The target is a DUF5615 domain-containing protein from Planctomycetota.

Target sequence: MSQLRFFLDEDVYAAVAVALRRAGVDAVSTPEAGRLGESDESQLSWATAAGRAIVTFNVAHFARLHAECLQQGRDHAGIVVSAQRPVGETLRRLLALANAIDGDRMKNRLEFLSDW

Starting nanobody (VHH), numbered sequentially along the chain: EVQLVESGGGVVQPGGSLRLSCAASGFTVGDAIMYWYRQAAGIERELIASIVDESTTFYVDSVKGRFTISRDNSENTMYLQMNSLRAEDTGLYYCAKLEFDYGGGNEADVKVYDVWGQGTLVTVSS

In silico complex, binder last:
Amino acid sequence: MSQLRFFLDEDVYAAVAVALRRAGVDAVSTPEAGRLGESDESQLSWATAAGRAIVTFNVAHFARLHAECLQQGRDHAGIVVSAQRPVGETLRRLLALANAIDGDRMKNRLEFLSDW
Amino acid sequence: EVQLVESGGGVVQPGGSLRLSCAASGFTVGDAIMYWYRQAAGIERELIASIVDESTTFYVDSVKGRFTISRDNSENTMYLQMNSLRAEDTGLYYCAKLEFDYGGGNEADVKVYDVWGQGTLVTVSS
């Protein structure tokens, strides 16, 4: 059973990744991974290959990517979507999610941060 | 001014128990994300446990089932209950609080840092 690990899309504050790591959750931001300017589909593929759930404020596009993966039988390591939120609230909800769901259970799931 | 003061360290035999306290001032412990770290001689500080709220805690594998992080808002104090202590648990134990620096109020420029206590020594030896 492995702890949930995150990859933060470009639109999520990079400080969230730093704070997640301080609290004991493995997380990488788009700038830290050197992936600024990559498409959403490319970001999802990269995060999946790295074994990381992607965190994004682009709800509509990633919800569509999730539905496409399901229809096509393509796996992903998890997608977390949220409306834009303050950095502290984003952090607290991601910590709650990581405490409740491990990496194996997050595979192929779409989670709304509003539920956490 | 945010301040953290650890206490409760001491000498204990293997298999024994200690409870560490982290008395806080300048903020309410229930509103904060807080941690315990430990530092053995010659080694970098390592995260032991984190608390976000009563239902959201994290532990490193080496202490799971033996240590419990908690806090008491009426005493404004965070605790680390350490049971089944082993020689490898010997070290300086620090409490810390996650802090955000918003600078001039710009969320995009938010910086993350920790506020640390001064540490309390735990020695596990027969």
């Amino acid at each position: 059973m492995s702890q949930l690990r995150f990859f933060l899309d470009e639109d999520v504050y990079a400080a969230v990744a730093v704070a997640l790591r301080r609290a004991g959750v493995d997380a990488v931001s788009t700038p830290e991974a050197g992936r600024l300017g990559e498409s959403d589909e490319s970001q999802l593929s990269w995060a999946t290959a790295a074994g990381r759930a992607i965190v994004t404020f682009n709800v509509a596009h990633f919800a569509r990517l999730h539905a496409e993966c399901l229809q096509q039988g393509r796996d992903h390591a998890g997608i977390v979507v949220s409306a834009q939120r303050p950095v502290g609230e984003t952090l607290r909800r991601l910590l709650a999610l990581a405490n409740a769901i491990d990496g194996d259970r997050m595979k192929n799931r779409l989670e709304f941060l509003s539920d956490w | 001014e945010v301040q953290l003061v650890e206490s409760g360290g001491g000498v204990v035999q293997p298999g024994g128990s200690l409870r560490l306290s982290c008395a806080a001032s300048g903020f309410t412990v229930g509103d904060a994300i807080m941690y315990w770290y430990r530092q053995a001689a010659g080694i970098e500080r390592e995260l032991i446990a984190s608390i976000v709220d009563e239902s959201t805690t994290f532990y490193v594998d080496s202490v799971k089932g033996r240590f419990t992080i908690s806090r008491d808002n009426s005493e404004n104090t965070m605790y680390l209950q350490m049971n089944s202590l082993r020689a490898e648990d010997t070290g300086l134990y620090y409490c810390a609080k996650l802090e955000f620096d918003y600078g001039g109020g710009n969320e995009a420029d938010v910086k993350v840092y920790d506020v640390w206590g001064q540490g309390t020594l735990v020695t596990v030896s027969s």

All structures here are computed, so every effect on binding is a prediction rather than a measurement.

The first trial swaps T to V at position 56, in the binder's CDR2. By the model's reckoning, this variant is a stronger binder than the starting design. T56 lies against L95 and N99 on a target helix, and V56 keeps both while also reaching A96. Valine is nearly the same shape as threonine, with a methyl in place of the hydroxyl, so the likely benefit is a better match to a largely nonpolar patch. The V56 design becomes the baseline.

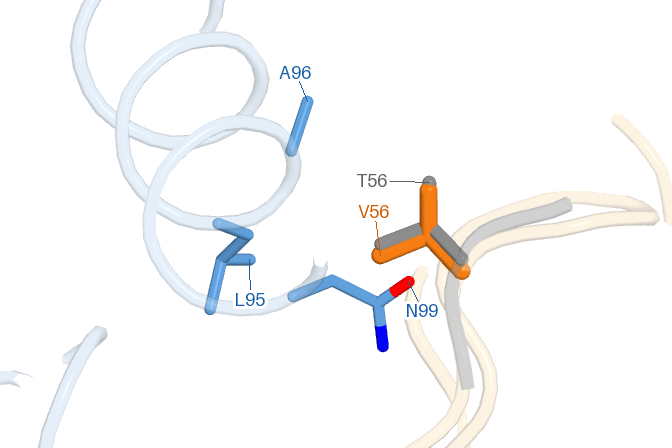
T to V at position 56, with the old side chain in gray, the new one in orange and target residues L95, A96 and N99 in blue. These views use one predicted model apiece and draw its polar contacts as dashes; the description keeps to bonds found in a majority of the models.

The second trial combines two CDR3 swaps, L to I at position 98 and E to A at position 107. The modelled interface is plausibly less stable, and the baseline stays. Binder I98 still touches target A19 but loses R22. Binder E107 rests against target Y13, P86 and V87 and hydrogen bonds to the V87 backbone, whereas alanine, short and unable to make that bond, keeps only Y13. A new hydrogen bond from binder Y37 to the target's R22 backbone apparently doesn't compensate. Either swap could be responsible.

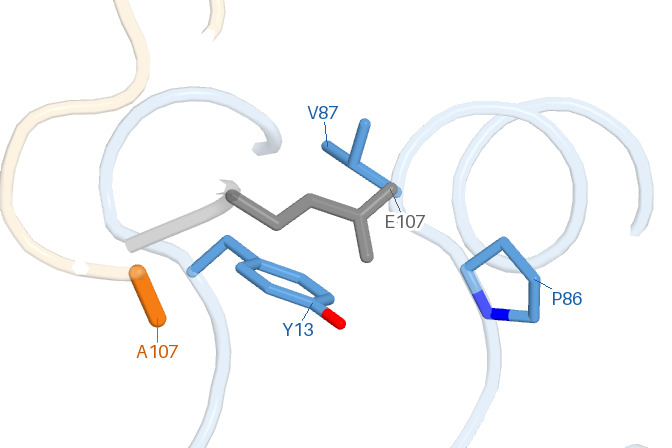
E to A at position 107, beside target Y13, P86 and V87.

Next come V to N at position 56 and, in CDR3, Y to F at position 102. Predicted affinity is greatly diminished versus the baseline, so neither is kept. Binder N56 stays against target L95 and hydrogen bonds to N99, but gives up A96. The pose also shifts, and binder D31 and I33 lose their hold on target R92. Position 102 has no steady contact with either ring, which points toward the polar amide at 56 as the problem, though the pair can't prove it.

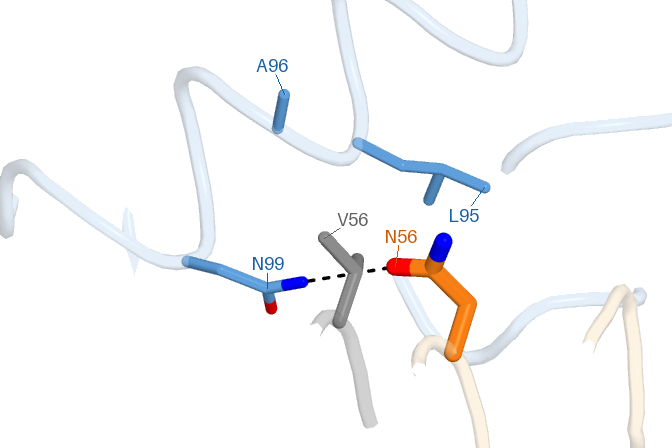
V to N at position 56, beside target L95, A96 and N99.

The fourth trial makes two CDR2 swaps, V to I at position 52 and F to L at position 58. With these, the binder is predicted to hold the target far less firmly, and both are dropped. Binder I52 does what valine did, touching target L95 and hydrogen bonding through its backbone to R92. The visible change is at 58, where the ring spans target V25, L95, A98 and N99 but leucine reaches only N99. Binder S50, V56 and L98 also lose some packing.

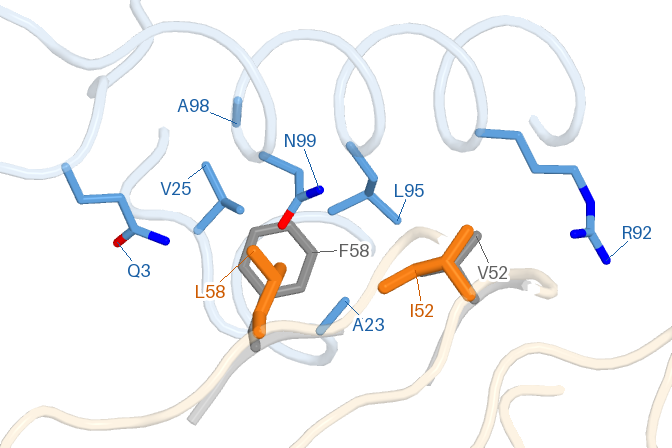
F to L at position 58 and V to I at position 52, with target residues including V25, R92, L95, A98 and N99.

The fifth trial pairs I to V at position 33, in CDR1, with V to I at position 56. In silico, this should sharply lower affinity, so the baseline stands. Binder I33 sits against target L91 and R92, which the shorter valine only grazes. Binder I56 keeps target A96 and N99 but loses L95, and binder E107 comes away from target P86 and V87. Binder R71 also ends up near target R92, putting like charges together. The blame can't be divided, but staying hydrophobic is evidently not enough to preserve the fit.

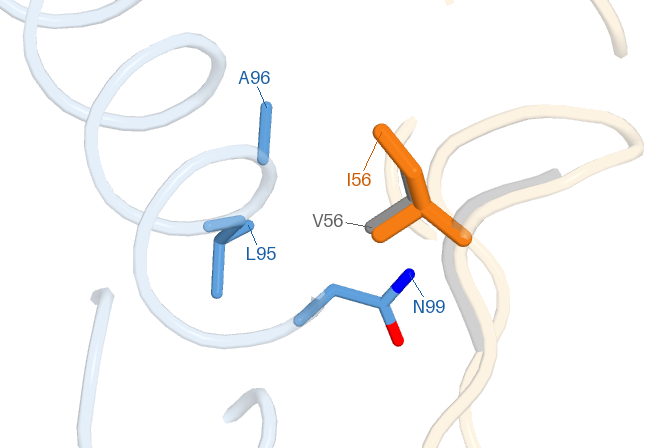
V to I at position 56, beside target L95, A96 and N99.

The sixth trial swaps F to Q at position 100, in CDR3. This binder is expected to underperform the baseline by a wide margin and is set aside. Binder F100 covers target A19, V87, G88 and L91, a nonpolar patch formed by helical residues. The variant can't be placed on the target with confidence, so there are no new contacts to read. Presumably a flexible, polar amide is a poor substitute for a broad hydrophobic ring here.

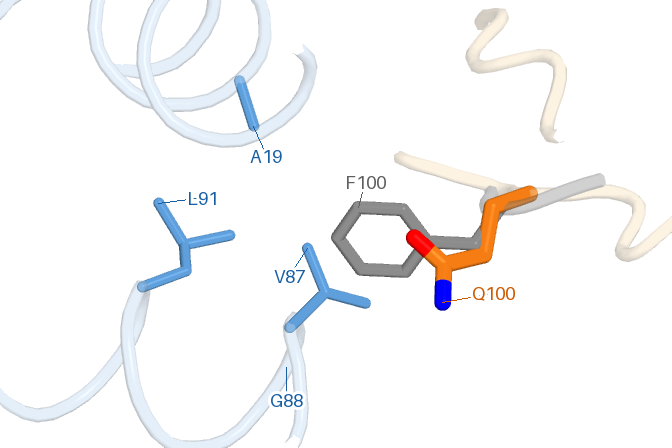
F to Q at position 100, laid onto the earlier design's pose, with target A19, V87, G88 and L91.

The seventh trial takes F to L at position 58 by itself. The model makes this a weaker binder than the baseline, so F58 stays. Leucine again keeps target N99 and loses V25, L95 and A98, which suggests that the site needs the reach and flat face of the ring. The penalty is smaller than when I52 came along, so that swap probably added a cost that its own contacts don't reveal.

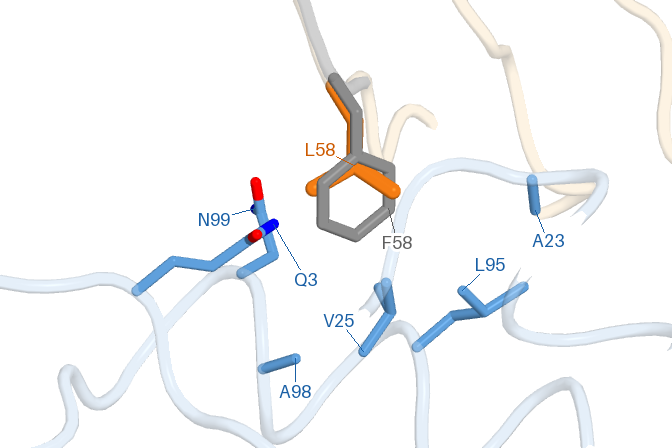
F to L at position 58, with target residues including V25, L95, A98 and N99.

The eighth trial swaps A to Y at position 108, in CDR3. The computed interface is plausibly more stable, and Y108 joins V56 in the baseline. Alanine only brushes target Y13. Tyrosine lies against target D11 and Y13 and hydrogen bonds to both Q84 and the D11 backbone, while binder E107 gains a hydrogen bond to target Y13. These target loops offer packing surface and polar partners together, which seems well suited to a ring tipped with a hydroxyl.

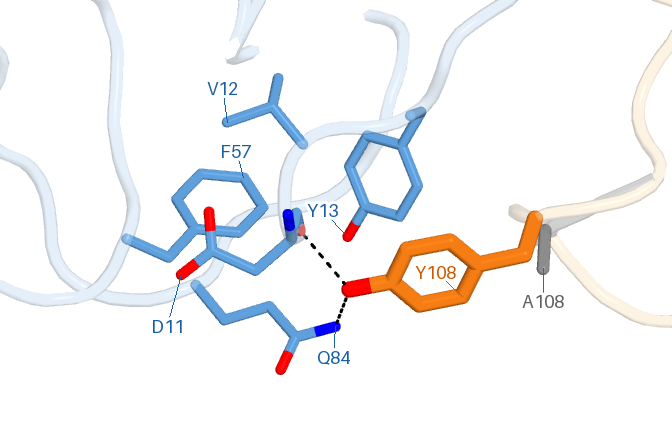
A to Y at position 108, with target D11, V12, Y13, F57 and Q84.

Then comes S to T at position 55, in CDR2. Predicted affinity is about the same as the baseline's, and serine is retained. Binder S55 hydrogen bonds to target N99 through its backbone, while T55 merely skims that residue. That bond appears to contribute little, and the extra methyl finds nothing substantial to rest against.

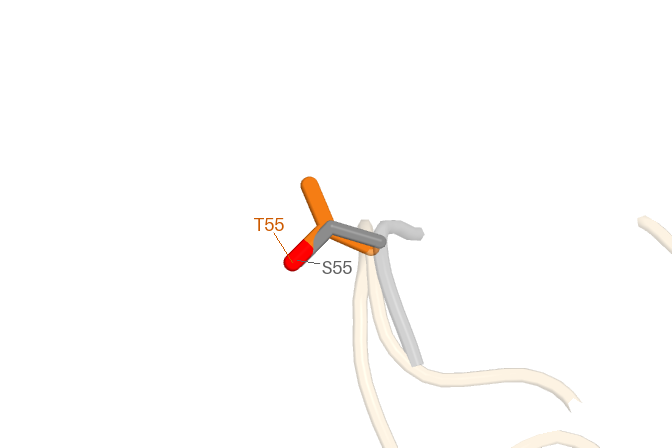
S to T at position 55, with no target residue close enough to be drawn.

The tenth trial swaps Y to N at position 102. The modelled binder holds the target about as firmly, so the baseline is unchanged. In the current baseline, binder Y102 touches target V87, whereas asparagine has no lasting contact. Elsewhere, binder F100 picks up target A15 and binder E107 loses its hydrogen bond to target Y13. These changes may offset each other, or position 102 may simply be peripheral.

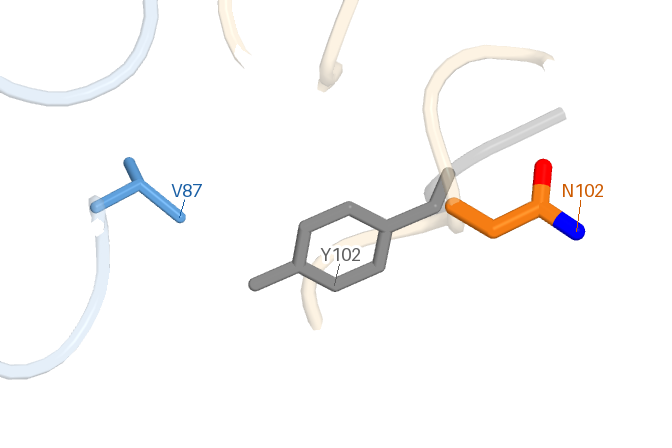
Y to N at position 102, beside target V87.

The eleventh trial swaps L to K at position 98. In silico, this should lower affinity a great deal, and leucine stays. Binder L98 sits against target A19, and the lysine variant yields no reliable binding arrangement. A reasonable inference is that a charge is costly to bury against alanine, especially a positive one with target R22 nearby.

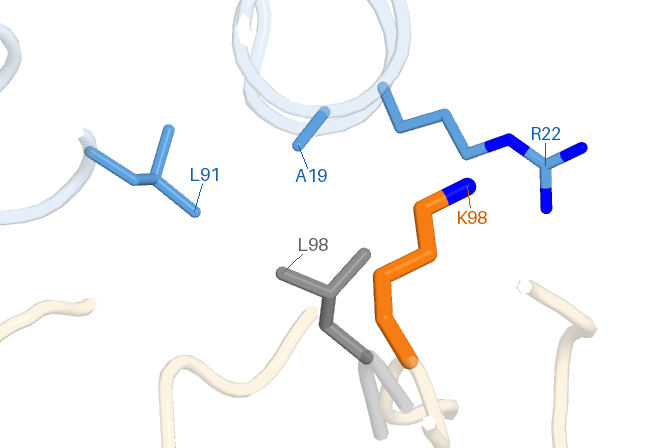
L to K at position 98, laid onto the earlier design's pose, with target A19, R22 and L91.

The twelfth trial combines Y to E at position 35, in CDR1, with V to Y at position 112, in CDR3. The resulting binder is predicted to fall far short of the baseline, and neither swap is kept. Both positions face the same target helix, with binder Y35 against target R22 and A23, and binder V112 against target A15, V18, A19 and R22. The variant's placement is too uncertain to give contacts. Glutamate might seem a natural partner for R22, but it removes a ring, and tyrosine may be too bulky for valine's space. Either could explain the result.

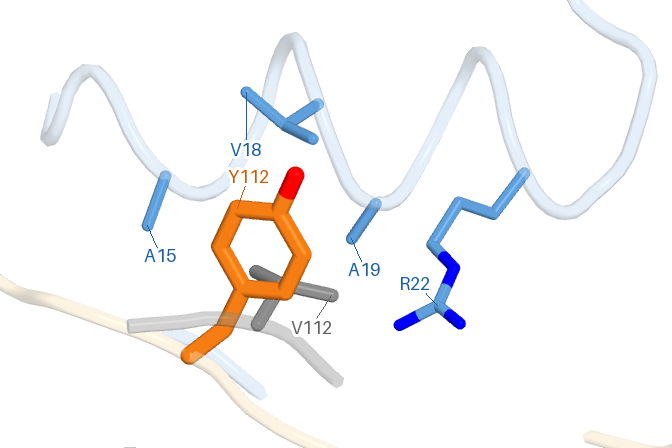
V to Y at position 112, beside target A15, V18, A19 and R22.

The thirteenth trial swaps S to D at position 50, in CDR2. By the model's reckoning, this is a far weaker binder than the baseline, so it is discarded. Binder S50 nestles against target A23 and hydrogen bonds to its backbone. No trustworthy pose emerges with aspartate. It is larger, charged and normally unable to donate a side-chain hydrogen bond, so it probably can't take the hydroxyl's place in such close quarters.

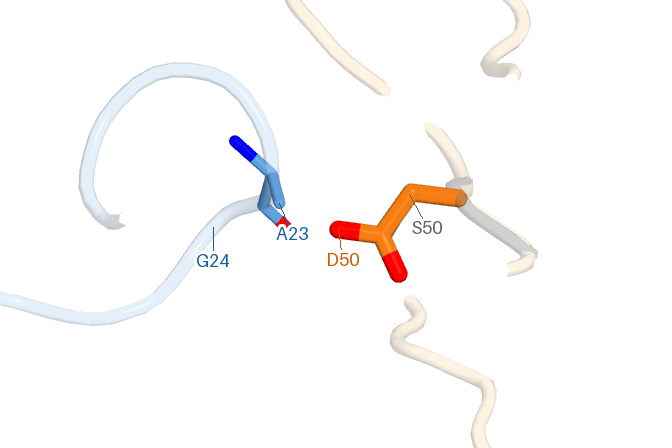
S to D at position 50, laid onto the earlier design's pose, with target A23 and G24.

The fourteenth trial makes two CDR3 swaps, V to A at position 110 and Y to K at position 113. The predicted interface is plausibly more stable, and both enter the baseline. Binder A110 keeps valine's contact with target V87. Binder Y113 only glances off target R22, and K113 has no consistent partner. Binder F100 gains target A15 as binder V112 loses it, and binder D114 loses its packing against target R22. These contacts don't explain the gain, and neither swap can be credited alone.

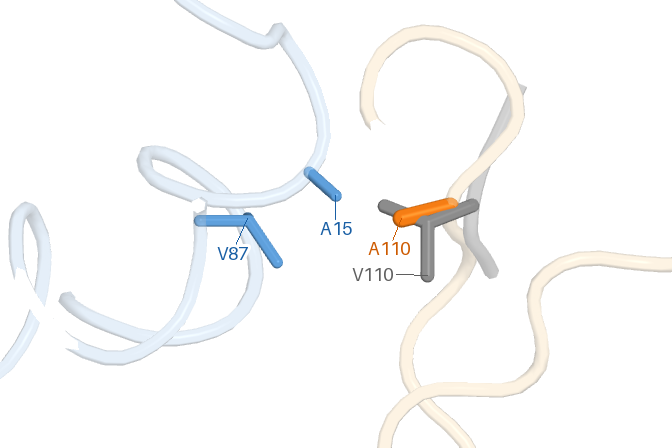
V to A at position 110, beside target A15 and V87.

The fifteenth trial swaps F to R at position 100. Computed affinity is greatly diminished versus the baseline, so F100 remains. The ring now covers target A15, A19, V87 and L91, and the arginine variant can't be positioned with any certainty. Although target E89 is nearby, the patch itself is nonpolar. As with glutamine, the likely trouble is a strongly polar group replacing hydrophobic packing.

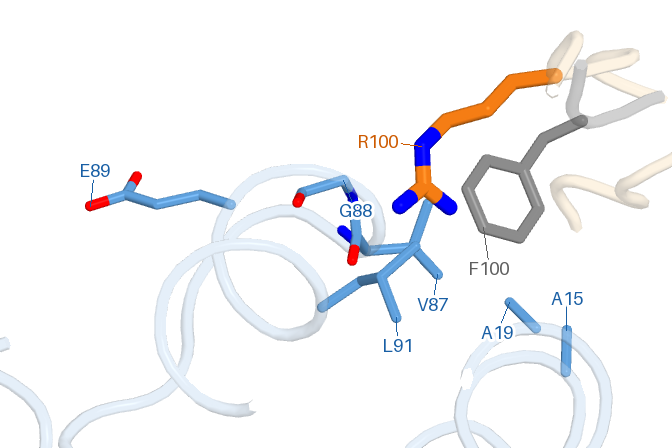
F to R at position 100, laid onto the earlier design's pose, with target A15, A19, V87, G88, E89 and L91.

The best design overall comes from the fourteenth trial. It carries V56, Y108, A110 and K113, has a confidently modelled interface, and is predicted to bind far better than the start.

Final sequence: EVQLVESGGGVVQPGGSLRLSCAASGFTVGDAIMYWYRQAAGIERELIASIVDESVTFYVDSVKGRFTISRDNSENTMYLQMNSLRAEDTGLYYCAKLEFDYGGGNEYDAKVKDVWGQGTLVTVSS

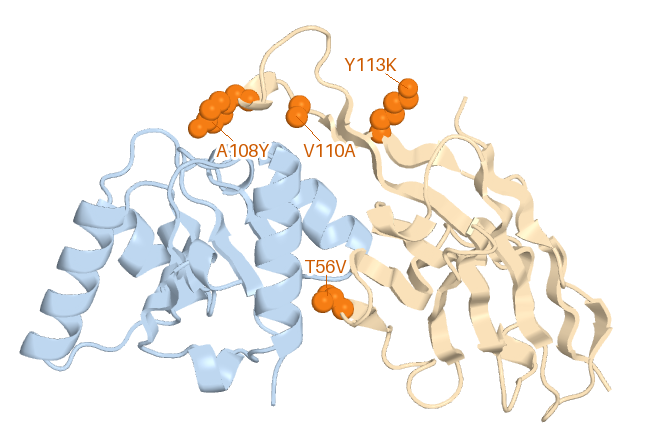
The whole final complex, with the target in pale blue, the binder in pale orange and the side chains that differ from the start as orange spheres.

Against this target, the predictions favor closely fitted hydrophobic side chains over the helices. The clearest cases are binder F100, on target A15, A19, V87 and L91, and binder F58, on target V25, L95, A98 and N99. Around those rings they favor leucine at binder position 98, valine at 56 and a small hydrogen-bonding serine at 50. At the target's loops they favor mixed chemistry, with binder Y108 supplying both packing and hydrogen bonds around target D11, Y13 and Q84.

Binder I33, Y35, E107 and V112 also look worth keeping, although each was changed only alongside another swap. The salt bridge from binder D114 to target R22 is present in both the starting and final models but was never tested directly. Binder positions 55 and 102 tolerate the single swaps tried, and A110 and K113 are favored as a pair. The predictions argue against shrinking the ring at 58, putting a polar or charged side chain at 100, or introducing a charge at 50 or 98.